Client: The target is a bacterial polymer-forming cytoskeletal protein: MRKKSYKNLSIIDRELKIEGSIKSAGKLIIKGQVNGTIEGDVVIIAKDGRVNSSATKVSSMTIGGDFQGNLSASRELIVLSTGICSGKVACKDLIVENGGILNAEVSCKTPNSLSTEKELPPFDHSELKEVEK

The starting nanobody, numbered sequentially, is: EVQVVESGGGLVQPGGSLRLSCAASGFSSDISTYYIAWYRQAPGNQHERVAIIFASGSTNYPDSVKGRFTISRDNAKNTGYLQMNSLKSEDTAVYYCARFVYDVYSGDVYQYWGQGTQVTVSS

Here is the predicted structure of the unmutated complex.
Amino acid sequence: MRKKSYKNLSIIDRELKIEGSIKSAGKLIIKGQVNGTIEGDVVIIAKDGRVNSSATKVSSMTIGGDFQGNLSASRELIVLSTGICSGKVACKDLIVENGGILNAEVSCKTPNSLSTEKELPPFDHSELKEVEK
Amino acid sequence: EVQVVESGGGLVQPGGSLRLSCAASGFSSDISTYYIAWYRQAPGNQHERVAIIFASGSTNYPDSVKGRFTISRDNAKNTGYLQMNSLKSEDTAVYYCARFVYDVYSGDVYQYWGQGTQVTVSS
């Protein structure tokens, strides 16, 4: 069986459905369904993932599946060619890959004066980010 | 083991050029690429994405480096590159390569960062 290992990684697998609120300090991969709110750092909606969220606040989001609702991405939002993002989006930086769909009201603004937004953590020890057998 | 290693950094005068490399190894054959991206971070600042190349070959750059930086890849060598021309003092930073990949069977997503390579632009 293939094994992966990420520090501070959470995975909502394909058959898991969550109703409620999620808070994640690390990486969160959504392959299943989430209805509710998300507060996170790095969040990835995989191709089969579906999120319906009245309030999602993250630093970085990559959408390969379906997001609907209100999204605030303080650093970046990337919509992949398989991704669909609908609703309201506030982000600092936005990329939609060719084939990706963005059906949203979008506000992308530079910081007013001093940035206090969380940043992606730099790698302090980038070896062993993956345990592979 | 999976490894992502940046190289090519160094000291250069304003107006000069550097080419950064992002070599990856240890990926299984089940891993496919969403994208390769380059980020930079100066002390006390947030990470800034300076280039991204998707599996399709499409690229994107912020205005701060557009026209000066070019991202590319060599899939046979599993290596990404960042060509940096017309360098300015404000380009001084540690540059990180990030790889976003996925397992084609499970759909699991992986993000790998290298250790960073220092680029210093000073007269």

Consultant: All the structures and binding changes here are computed predictions, not laboratory measurements.

Client: What does Y34L in the nanobody's CDR1 do?

Consultant: It comes out about level, so the starting design remains the running best. The tyrosine rests against target L80. Leucine is also hydrophobic, but its placement is too uncertain to say whether that contact survives.

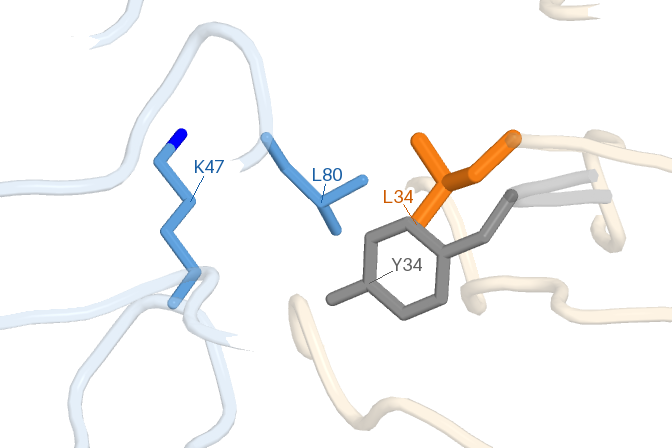
Y34L near target K47 and L80, with the old side chain gray, the new one orange and target residues blue. These views use one predicted model apiece and draw its polar contacts as dashes; the description keeps to bonds found in a majority of the models.

Client: What about V109I with Y110T in CDR3?

Consultant: The pair is expected to hurt and is dropped. Binder V109 lies against target I44, and binder Y110 against target K4. The mutant has no reliable placement, so neither mutation can be singled out.

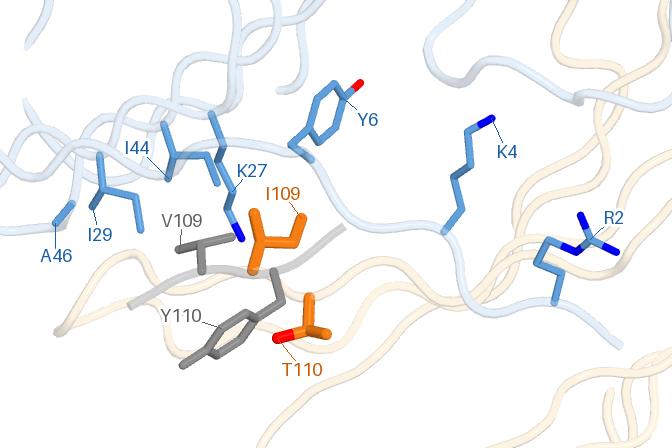
V109I and Y110T near target K4, K27, I29 and I44.

Client: And Y34L together with Y102E in CDR3?

Consultant: This mutant comes out far ahead in the prediction and becomes the running best. The nanobody shifts, and its L34 only grazes target L80. Binder Y102 had no steady partner, whereas glutamate forms a salt bridge with target K47. Since Y34L alone changed little, that charge pairing is the likely source of the gain.

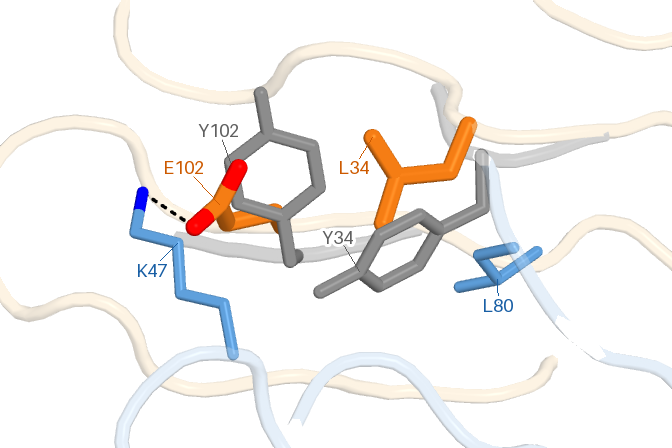
Y34L and Y102E beside target K47 and L80.

Client: On that background, how does V109I fare alone?

Consultant: It is predicted to bind more weakly, so valine stays. Valine now sits against target I29, while isoleucine meets target A46 instead as the nanobody moves. The extra bulk may fit this hydrophobic patch less well.

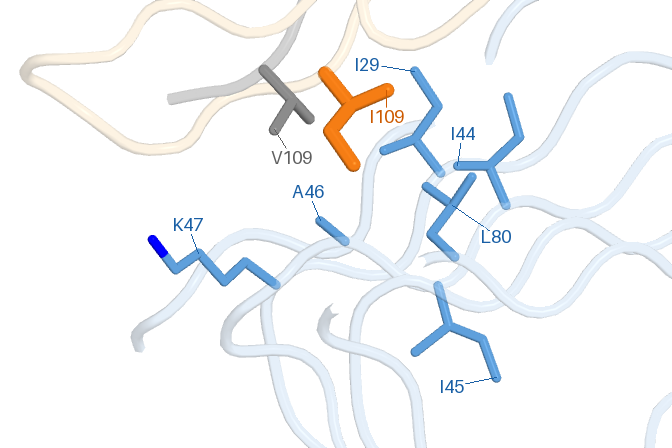
V109I among target I29, I44 and A46.

Client: What happens with F54H in CDR2?

Consultant: It falls far behind in the prediction and is discarded. Phenylalanine nestles among target I78, L80, I95 and E97, a mostly hydrophobic surface. The mutant cannot be placed with confidence, but a smaller, more polar ring would plausibly cover that surface poorly.

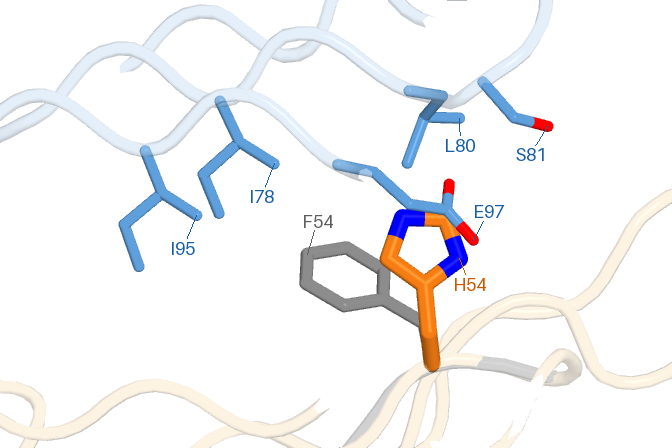
F54H overlaid on the earlier design's pose, with target I78, L80, I95 and E97.

Client: And F54N?

Consultant: Predicted binding is much weaker, and F54 stays. No dependable arrangement emerges here either. Asparagine is small and polar, so it probably sacrifices the ring's packing against target I78, L80 and I95.

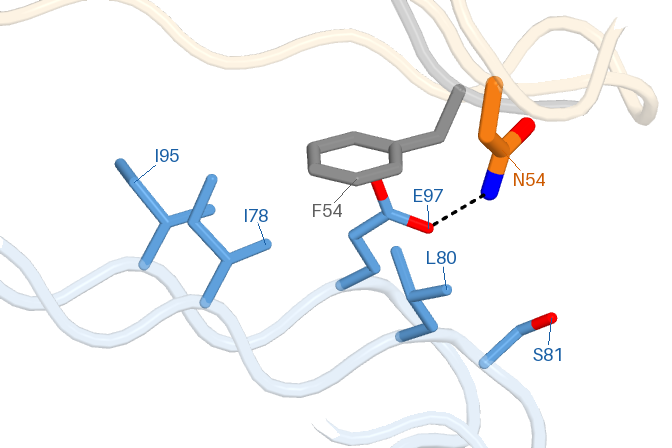
F54N facing target I78, L80, I95 and E97.

Client: How about G107Y with D108Q in CDR3?

Consultant: They come out behind in the prediction and are not kept. Glycine only brushes target R14 and K31, while tyrosine leans on target D48 in a shifted pose. The salt bridge from binder D108 to target K31 becomes a hydrogen bond from neutral glutamine. Lost charge, added bulk or both could be responsible.

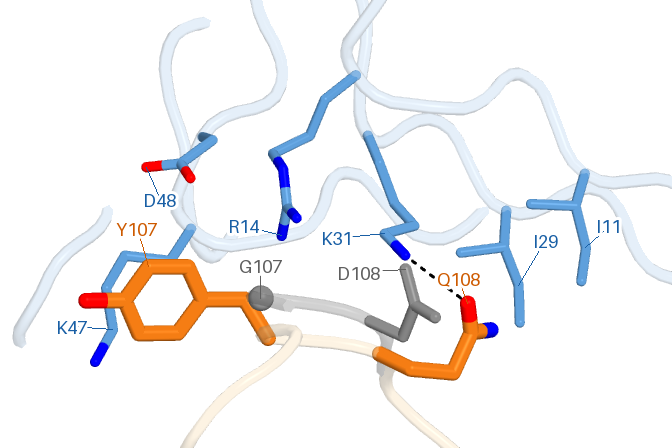
G107Y and D108Q near target R14, K31 and D48.

Client: What do S106D and V109R do in the same loop?

Consultant: They are expected to hurt badly, so the running best stands. Binder S106 makes a backbone hydrogen bond to target R14, and binder V109 touches target I29. The mutant's contacts are uncertain. Charged arginine may be a poor match for that hydrophobic spot, though the aspartate could also contribute.

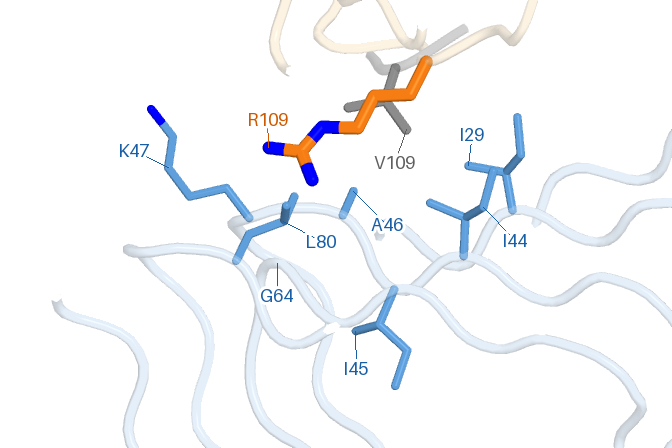
V109R among target I29, I44, A46 and K47.

Client: And Y105S with Y110Q, also in CDR3?

Consultant: This mutant is predicted to bind more tightly and becomes the running best. Neither tyrosine had a steady target contact going in. Serine has none either, but glutamine gains a hydrogen bond to target K27. Its amide suits a lysine partner, which may explain the gain, although the two mutations are not tested separately.

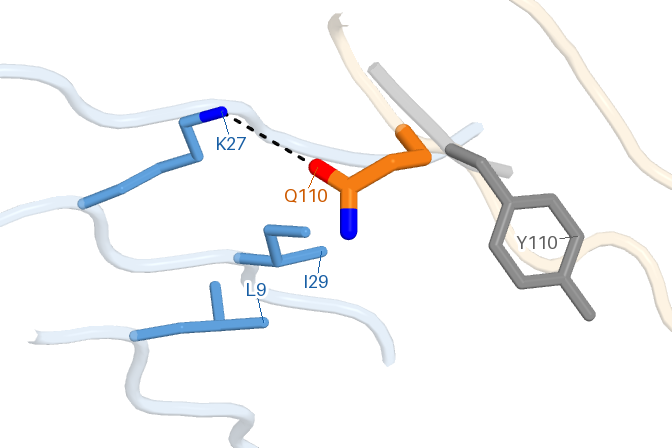
Y110Q beside target L9, K27 and I29.

Client: What does G107W do from there?

Consultant: It comes out behind in the prediction, so glycine stays. Light contact with target R14 gives way to tryptophan packing against target K47 and D48. As with tyrosine earlier, new packing brings no net benefit. The loop may need glycine's small size or flexibility.

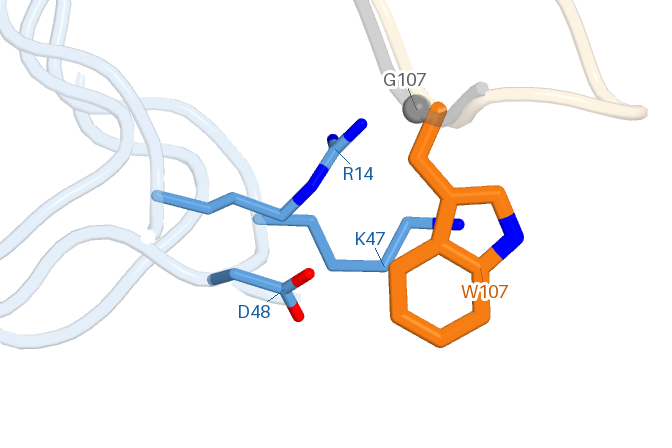
G107W near target R14, K47 and D48.

Client: How about Y35R in CDR1 with D108F in CDR3?

Consultant: The mutant is predicted to bind far more weakly and is set aside. Binder Y35 covers target I78 and L80, while binder D108 now forms salt bridges with target R14 and K31. The new side chains cannot be located reliably. Putting charge on a hydrophobic surface and removing an acid from basic partners could each be costly.

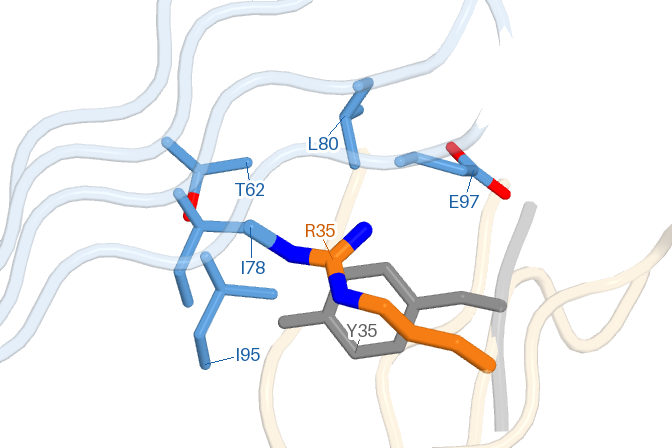
Y35R near target T62, I78 and L80.

Client: And S106P in CDR3?

Consultant: Predicted binding is essentially unchanged, and the running best keeps serine. The nanobody shifts, but the backbone hydrogen bond to target R14 persists with proline. That suggests the serine side chain itself matters little.

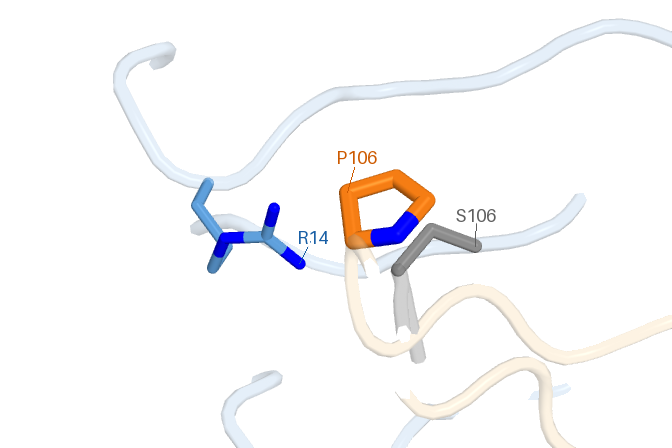
S106P beside target R14.

Client: What about V109P?

Consultant: It is expected to help and joins the running best. Valine at this stage rests on target A46, whereas proline, in a shifted pose, spans target I29, I44 and A46. Binder D108 also gains packing against target K31. The compact ring may shape the loop to fit this hydrophobic patch more fully.

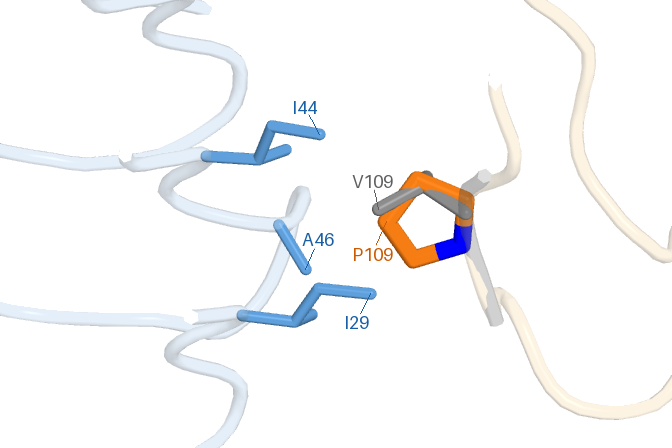
V109P among target I29, I44 and A46.

Client: How do Y35L in CDR1 and Y112N in CDR3 fare?

Consultant: They land far behind in the prediction and are dropped. The pose moves, and leucine only skims target I78 and L80, where the tyrosine ring was packed. Binder position 112 has no steady contact before or after. Lost aromatic coverage is a plausible cause, but Y112N might also disturb the loop.

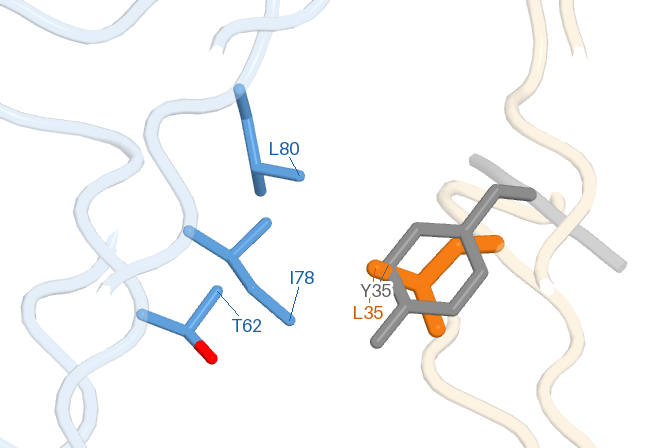
Y35L beside target T62, I78 and L80.

Client: And F54K in CDR2 with Q111N in CDR3?

Consultant: That pair is expected to hurt greatly, so neither is kept. Binder F54 sits on target I78, L80, I95 and E97, while binder Q111 scarcely reaches target K27. The mutant's placement is unresolved. Losing phenylalanine is the likelier problem, given F54H and F54N, though Q111N is untested alone.

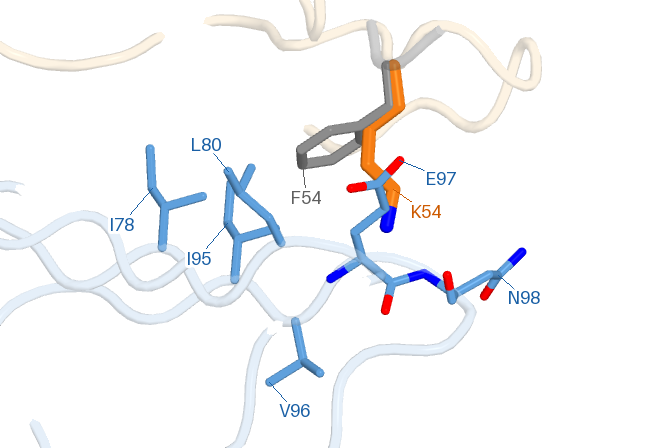
F54K overlaid on the earlier design's pose, with target I78, L80, I95 and E97.

Client: What happens with E102W and S106E in CDR3?

Consultant: They are predicted to weaken binding sharply, and the running best stands. Tryptophan lies against target K47 but cannot replace glutamate's salt bridge. The nanobody also moves, and the backbone hydrogen bond at its position 106 switches from target R14 to K31. The lost charge pair fits the earlier Y102E result, but either mutation may contribute.

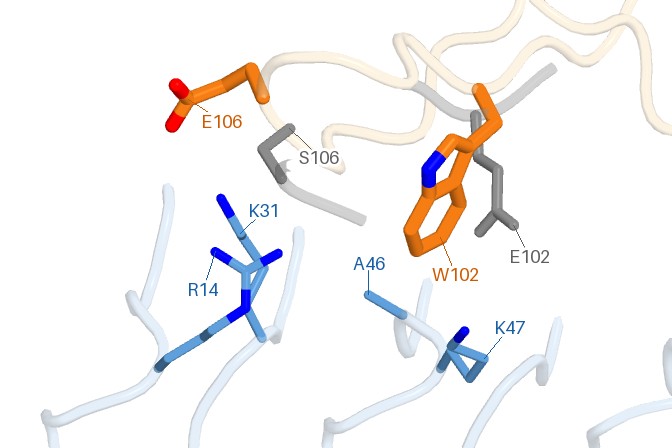
E102W and S106E near target R14, K31, A46 and K47.

Client: Which design is best overall?

Consultant: The one carrying Y34L, Y102E, Y105S, V109P and Y110Q. It comes out far ahead of the start in the prediction, with a confidently modelled interface. Its sequence is: EVQVVESGGGLVQPGGSLRLSCAASGFSSDISTLYIAWYRQAPGNQHERVAIIFASGSTNYPDSVKGRFTISRDNAKNTGYLQMNSLKSEDTAVYYCARFVEDVSSGDPQQYWGQGTQVTVSS

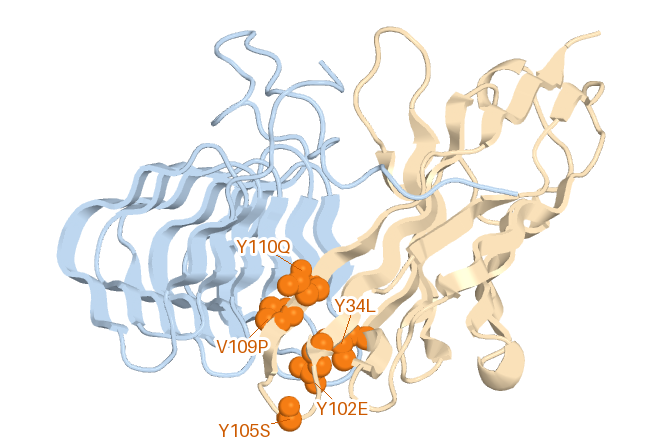
The final complex, with the target pale blue, the binder pale orange and side chains that differ from the start as orange spheres.

Client: So what does this target want from a binder?

Consultant: The predictions favor large aromatic side chains over target I78 and L80, supplied by binder Y35 and F54, with F54 also reaching target I95 and E97. In CDR3 they favor acids facing lysines: binder E102 for target K47 and, less directly tested, binder D108 for target K31. Compact proline at binder position 109 suits target I29, I44 and A46. The case for binder Q110 is less clear, since its hydrogen bond to target K27 is not among the final contacts.

Other modelled contacts come from positions never mutated. In the framework, binder Y39 hydrogen-bonds to target E76, and binder R49 pairs with target E76 and D93. Binder H47 and W113 rest on target F123, while binder F100 in CDR3 covers target I44 and T62.

The predictions argue against polar replacements for binder F54, bulky rings at its position 107 and larger side chains at 109. On evidence from paired mutations only, they also discourage giving up the ring at 35 or the acids at 102 and 108.